# Editing a minibinder against a GyrI-like protein

Target, a GyrI-like domain-containing protein from Corynebacterium: MTNIERHTIPAITVASLRKKVAGYHEEGNLWQEIESLLASSQAPVDVTGMAGATFHDLDFKPTDVDLEVWVQVTEPFTPNAPLECKELPEREVLRAVLHGDYSQIASVARDVDKHIAEHGMRIGAMFNIYRVGPAQNPDPNMWVTEVCFPILEG

Starting minibinder: MKSKEEKELEKKYEKAKEKAEKLLKKLKKMLKNGDDDEEEIKNILEEMSEYLVIIIEYVIYRIKNQ

Computed backbone of the complex, before any changes:
């Protein structure tokens, strides 16, 4: 059983790139694109801040996926299109912490669906926070991803 | 100037890109042909996830170390 806990994600300022893509597996391409846009916009990246991806479709879609990647910045800035600078609000989430094994995401989604059905909860668009990566530990088994499902009132 | 650890990570990243691309092509072919073998699709997605996390994390690393 996946360990799912309530947690509060703080409000942050981000540089973001959001596109309709062919499938969820295009996230890597979006990360490469935002890298170029961050450099050309001279974005004030917070090197200790959060980085993540938001999956805006509330239901699974095999194609035409509305995908956003984002990186925390230290202050608001004026980006070059299509890069955007925006505020992500403080959010209460259901959170599952993945250690190394990214293949767990499917089981996390199933466990969250069960959890919200049992408790009569509503959730918003899922997002991942990539907490620990190669800058902190070269062993991929030690990398940490937080899978977050915003809790909606009602 | 790259450290030994950075060069090793870059090699893993390049290999992960190659492997993820091959798996994506296989998945696209299955979808085009209407092949709905659920077990094979699951296996492809699970294997691709390992490579995708390496790709994602390496790019985030580069972003934070520019």
């Amino acid at each position: 059983m996946t360990n799912i806990e309530r947690h509060t994600i703080p409000a942050i300022t981000v540089a973001s790139l959001r596109k309709k893509v062919a499938g969820y597996h295009e996230e890597g391409n979006l990360w490469q694109e935002i890298e170029s846009l961050l450099a050309s916009s001279q974005a004030p990246v917070d090197v200790t801040g959060m980085a993540g991806a938001t999956f805006h479709d509330l239901d699974f879609k095999p194609t035409d996926v509305d995908l956003e990647v984002w990186v925390q910045v230290t202050e608001p800035f004026t980006p070059n299109a299509p890069l955007e600078c925006k505020e992500l609000p403080e959010r209460e989430v259901l959170r599952a912490v993945l250690h190394g094994d990214y293949s767990q995401i499917a089981s996390v989604a199933r466990d969250v669906d069960k959890h919200i059905a049992e408790h009569g909860m509503r959730i918003g668009a899922m997002f991942n926070i990539y907490r620990v990566g190669p800058a902190q530990n070269p062993d991929p088994n030690m990398w940490v991803t937080e899978v977050c499902f915003p809790i909606l009132e009602g | 100037m790259k450290s030994k650890e950075e060069k090793e990570l870059e090699k893993k990243y390049e290999k992960a890109k190659e492997k993820a691309e091959k798996l994506l092509k296989k998945l696209k072919k299955m979808l085009k042909n209407g092949d709905d073998d659920e077990e094979e699709i699951k296996n492809i997605l699970e294997e691709m996830s390992e490579y995708l996390v390496i790709i994602i994390e390496y790019v985030i690393y580069r972003i934070k170390n520019q």

The binder's second helix lies across target Trp31, Tyr102 and Tyr130, reaching Leu38, Val45 and Val71 at one end. Its first helix touches target His25 and the Pro134 loop. All structures and binding changes here are computed, and none is confirmed by measurement. Each candidate is made from the best design so far, and edits always name binder residues.

## The middle of the second helix

How does Ile56→Thr/Ile60→Trp/Lys64→Phe affect binding: is it increased, decreased or unchanged?

Prediction: Greatly decreased, with no reliable pose. Both isoleucines pack against target Trp31 and Tyr130, and Lys64 hydrogen-bonds to the target Gly49 backbone. Threonine offers less nonpolar surface, tryptophan may crowd the site, and phenylalanine's side chain cannot form that bond.

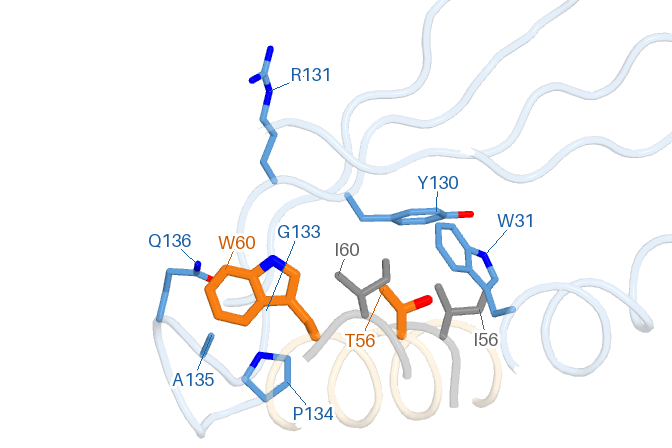
Ile60→Trp and Ile56→Thr, overlaid on the earlier pose near target Trp31 and Tyr130, with old side chains gray, new ones orange and target residues blue. Dashes in these pictures mark polar contacts in a single prediction; the description keeps to bonds found in a majority of the models.

Does binding rise after Glu57→Asp/Val59→Phe/Arg62→Lys?

Prediction: Yes, it rises, and these edits are kept. Asp57 gains a hydrogen bond to the target Ala135 backbone. Phe59 meets target Trp31, Gln32 and Glu35 as valine does, probably covering more surface. Together the edits outweigh losing the salt bridge to target Glu35 and binder Tyr13's hydrogen bond to target Gln32.

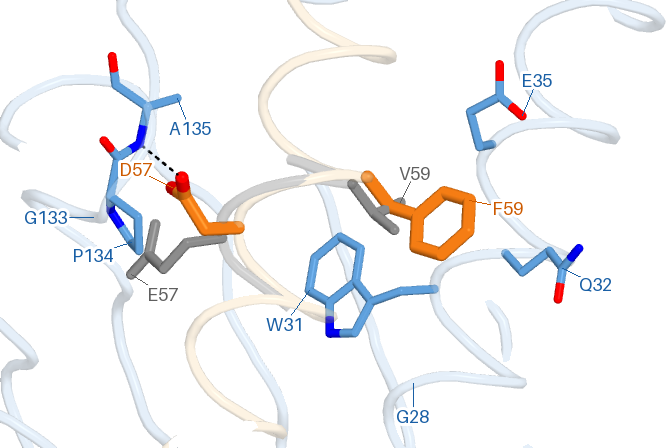
Glu57→Asp and Val59→Phe with target Trp31, Gln32, Glu35 and Ala135.

Which binds more strongly, Glu46→Asp/Ile56→Pro or the best design so far?

Prediction: The best design so far, by a wide margin. Position 46 only grazes the target either way, while Pro56 loses target Glu27 and Tyr102. Proline lacks the backbone NH a helix needs, making it the likelier cause.

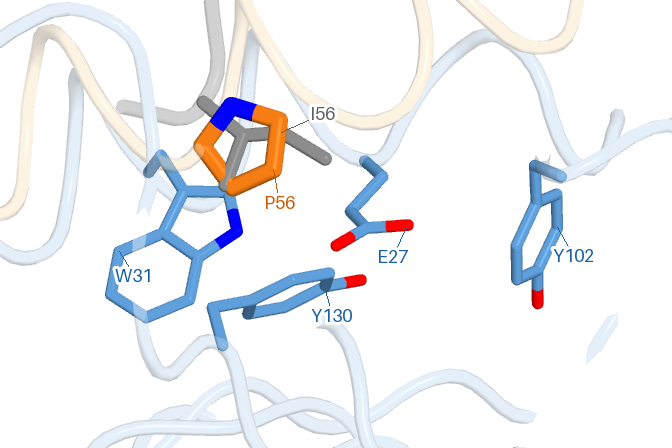
Ile56→Pro with target Glu27, Trp31, Tyr102 and Tyr130.

Is binding increased, decreased or unchanged by Leu9→Tyr/Ile56→Lys/Asp57→Tyr?

Prediction: Decreased, despite new contacts. Tyr9 adds target Pro134, Lys56 forms a salt bridge with target Glu27, and Tyr57 trades the Ala135 bond for bonds to target Val132, Val144 and Thr145. Burying lysine's charge among aromatic rings may cost more than these repay.

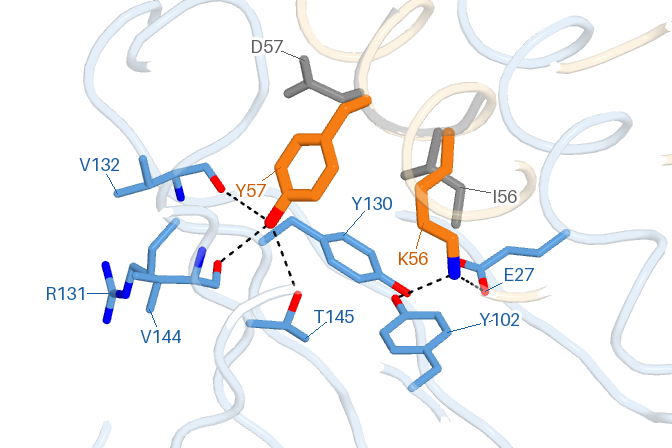
Asp57→Tyr and Ile56→Lys with target Glu27, Tyr102, Val132 and Thr145.

## Along the second helix

Does Leu52→Glu/Ile63→Lys raise binding?

Prediction: No, it falls sharply, and the pose becomes uncertain. Leu52 rests on target Tyr102, while Ile63 fills a pocket lined by target Trp31, Leu38, Val45 and Val71. Charges probably suit these nonpolar surfaces poorly.

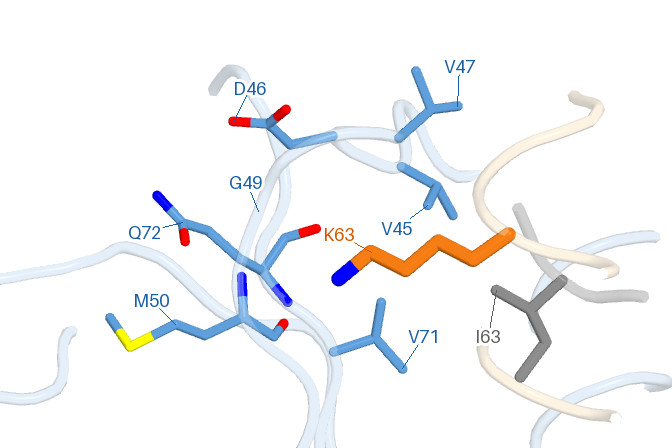
Ile63→Lys, overlaid on the earlier pose near target Val45, Val47 and Val71.

How does Leu52→Val/Phe59→Ser rank against the best design so far?

Prediction: The candidate is much weaker. Val52 hardly reaches target Tyr102, and Ser59 keeps target Trp31 but loses Gln32 and Glu35. Both smaller side chains appear to leave gaps, which a salt bridge from binder Lys62 to target Glu35 does not offset.

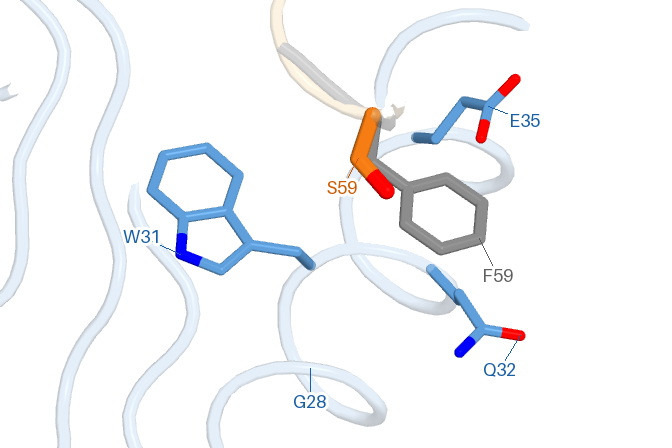
Phe59→Ser with target Trp31, Gln32 and Glu35.

What is the effect of Glu46→Asp/Glu50→Phe on binding?

Prediction: Increased, and both edits carry forward. Glu50 sits against target Asp101, like charge beside like, whereas Phe50 packs on target Pro140 and Trp143. Asp46 settles against target Ser103, and binder Ile54 also reaches Trp143. Replacing a possible repulsion with aromatic packing plausibly helps, though neither edit is tested alone.

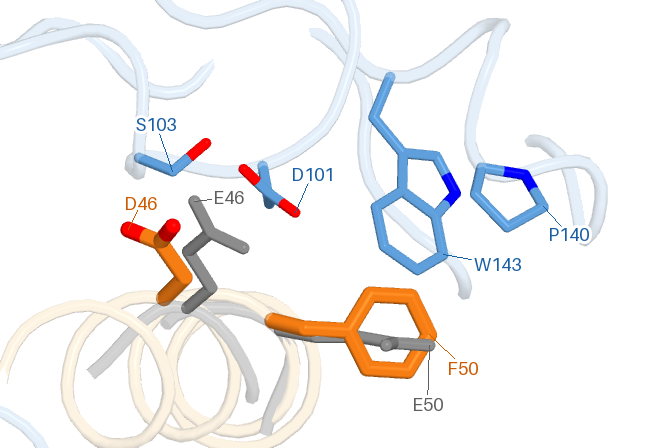
Glu50→Phe and Glu46→Asp with target Asp101, Ser103, Pro140 and Trp143.

Does binding rise with Ile56→Phe/Phe59→Trp/Ile60→Thr?

Prediction: No, it drops steeply, leaving no dependable pose. All three original side chains pack around target Trp31. Larger rings may not fit there, and threonine puts a hydroxyl where Ile60 meets target Ala51 and Tyr130.

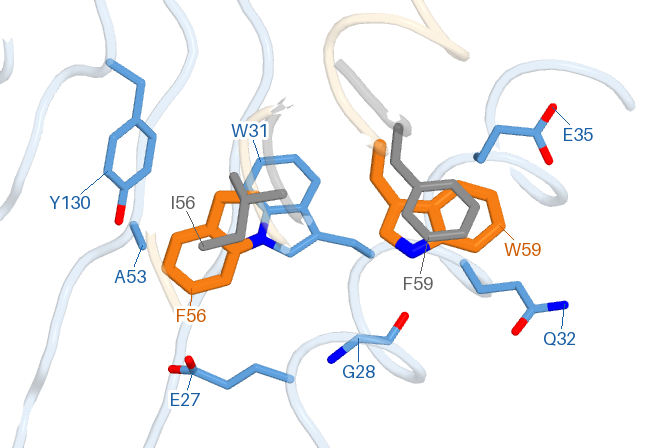
Ile56→Phe and Phe59→Trp with target Glu27, Trp31 and Tyr130.

Which is stronger, Ile55→Val/Asp57→Glu/Tyr61→Arg or the best design so far?

Prediction: The best design so far, by a long way. Glu57 loses the hydrogen bond to target Ala135, but Arg61 touches Ala135 as tyrosine does, and Val55 packs more closely on target Gly28. These modest changes do not explain so large a drop.

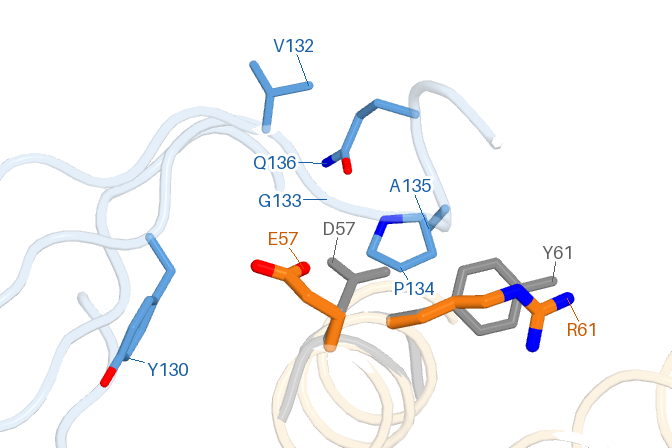
Asp57→Glu and Tyr61→Arg with target Gly133, Pro134 and Ala135.

## The edges of the site

Is binding increased, decreased or unchanged after Phe50→Leu/Gln66→Phe?

Prediction: Decreased. Leu50 keeps target Trp143 but loses Pro140, and binder Ile54 no longer packs against Trp143. Phe66 finds no lasting contact where glutamine only brushes the target. The loss probably reflects thinner packing around position 50.

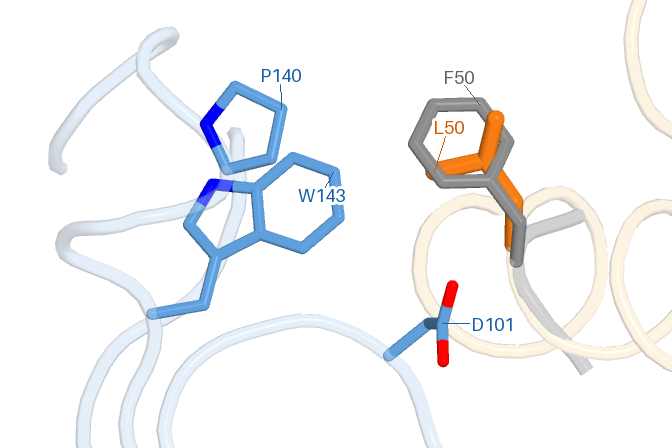
Phe50→Leu with target Asp101, Pro140 and Trp143.

Does Glu5→Lys/Ala20→His make binding rise?

Prediction: Yes, and both edits are retained. Glu5 only skims target Ala135, whereas Lys5 hydrogen-bonds to its backbone, as an amine can with a carbonyl. His20 lightly touches target His25, where alanine has no stable contact. The new bond is the more evident explanation.

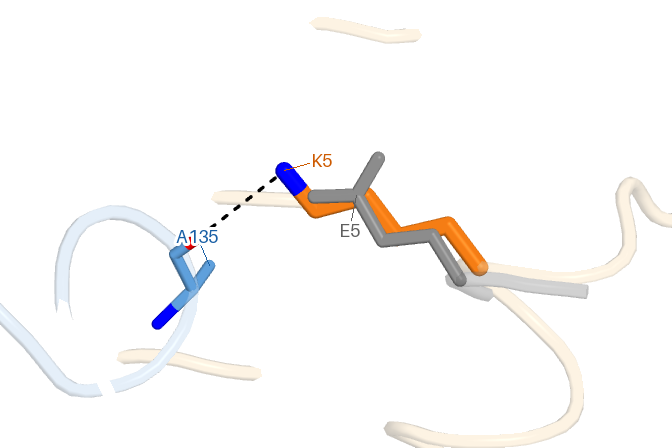
Glu5→Lys with target Ala135.

How does Ser49→Tyr/Gln66→Asn compare with the best design so far?

Prediction: They look equivalent, so the edits are dropped. Tyr49 keeps target Tyr102, adds Ile105 and hydrogen-bonds to Asn128, but binder Leu52 and Val53 lose contacts, perhaps cancelling the gain. Asn66 makes no lasting contact.

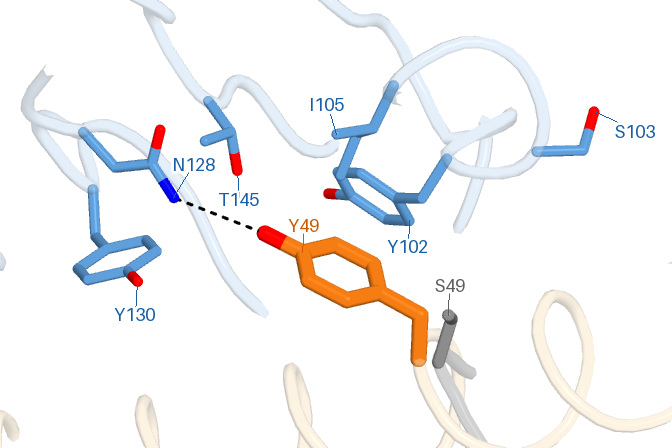
Ser49→Tyr with target Tyr102, Ile105 and Asn128.

## The Pro134 loop and the Val45 pocket

What does Asp57→Leu/Ile60→Tyr do to binding?

Prediction: It is greatly decreased, and no pose is trustworthy. Leucine cannot make aspartate's hydrogen bond to target Ala135, and tyrosine may be too bulky for Ile60's place between target Trp31, Ala51 and Tyr130.

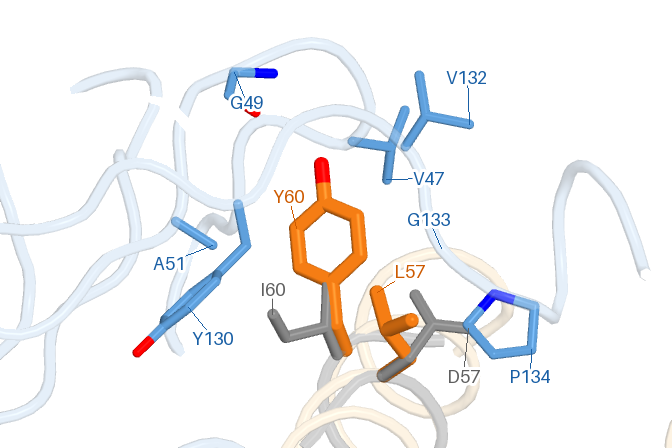
Ile60→Tyr and Asp57→Leu, overlaid on the earlier pose near target Ala51, Tyr130 and Pro134.

Does binding rise after Phe50→Tyr/Asp57→Ser?

Prediction: No, it stays about level, and neither edit is kept. Ser57 preserves the bond to target Ala135, suggesting that a negative charge is unnecessary. Tyr50 holds target Trp143 but loses Pro140, so that contact alone seems dispensable.

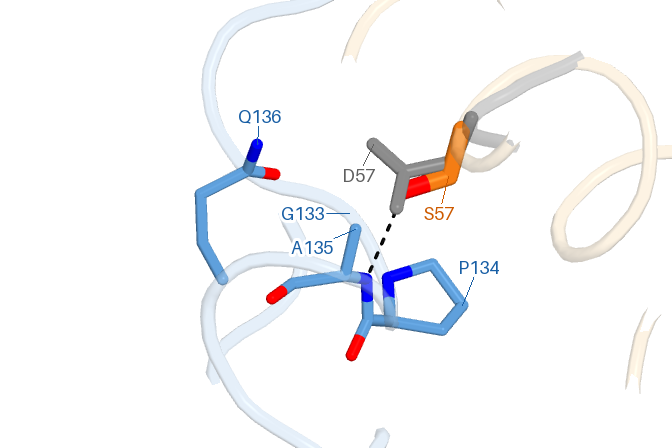
Asp57→Ser with target Gly133, Pro134 and Ala135.

Which binds more strongly, Ile63→Asp/Lys64→Asn or the best design so far?

Prediction: The best design so far, by a large margin; the candidate has no convincing pose. Aspartate brings charge to Ile63's hydrophobic pocket, probably at a high cost in lost hydration. Asparagine may also be too short to reach target Gly49 as Lys64 does.

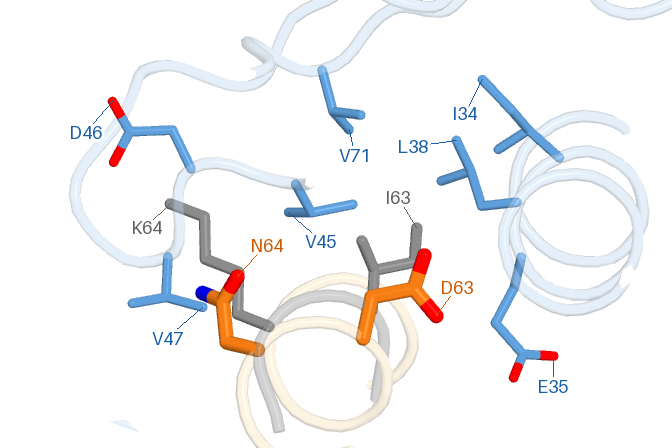
Ile63→Asp and Lys64→Asn, overlaid on the earlier pose near target Leu38, Val45, Val47 and Val71.

Is binding increased, decreased or unchanged by Ile55→Leu/Lys64→Leu?

Prediction: Essentially unchanged, so the best design so far stands. Leu55 loosens against target Gly28, and Leu64 keeps target Val47 while giving up the Gly49 bond. That bond looks optional, which points toward positions 56, 60 and 63 in the earlier candidates that also replace Lys64.

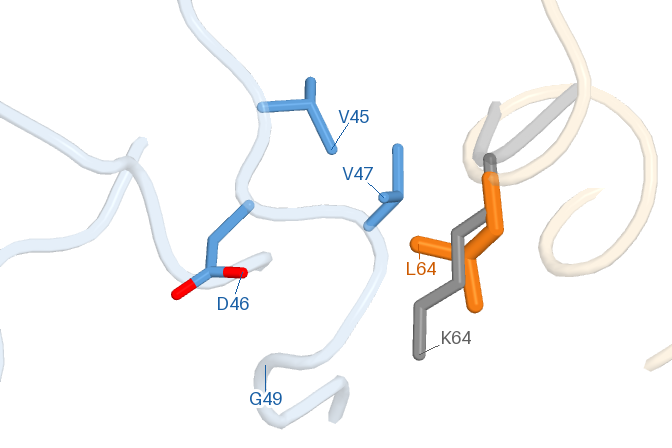
Lys64→Leu with target Val47 and Gly49.

Does Leu24→Tyr/Asp57→His raise binding?

Prediction: No, it stays roughly flat, and the edits are set aside. Tyr24 packs on target His25 as leucine does. His57 loses the bond to target Ala135 but adds packing on Tyr130 and Val132, which may compensate.

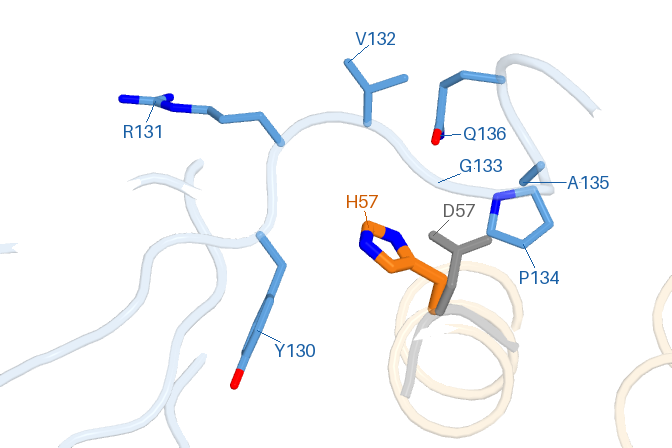
Asp57→His with target Tyr130, Val132, Gly133 and Pro134.

## What this target wants

The best design overall carries Glu5→Lys/Ala20→His/Glu46→Asp/Glu50→Phe/Glu57→Asp/Val59→Phe/Arg62→Lys. It is predicted to bind far more strongly than the starting design, with a confidently modelled interface.

Final sequence: MKSKKEKELEKKYEKAKEKHEKLLKKLKKMLKNGDDDEEEIKNILDEMSFYLVIIIDYFIYKIKNQ

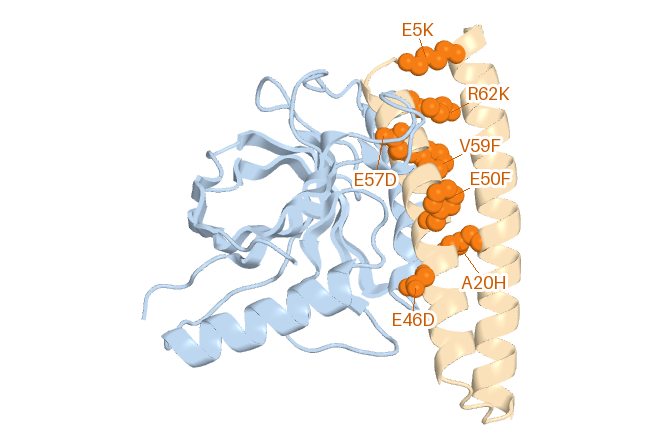
The whole final complex, with the target pale blue, the binder pale orange and side chains that differ from the start as orange spheres.

The predictions favor a nonpolar face on an unbroken second helix: binder Ile56 and Ile60 against target Trp31 and Tyr130, Ile63 in the pocket by target Leu38, Val45 and Val71, and Leu52 on target Tyr102. They also favor aromatic rings at binder position 59, beside target Trp31, and position 50, on target Trp143.

At the target's Ala135 backbone, they favor binder Lys5 and a short polar residue at 57, although histidine is tolerated there. Binder positions 24, 49, 55 and 64 accept some change without predicted gain.

Because edits come in groups, individual credit remains an inference. The patterns to avoid are charge at binder positions 52, 56 or 63, proline or threonine in the central packing face, large rings at 56 or 60, and smaller side chains at 52 and 59. Added hydrogen bonds and salt bridges do not reliably improve predicted binding when that nonpolar face is disturbed.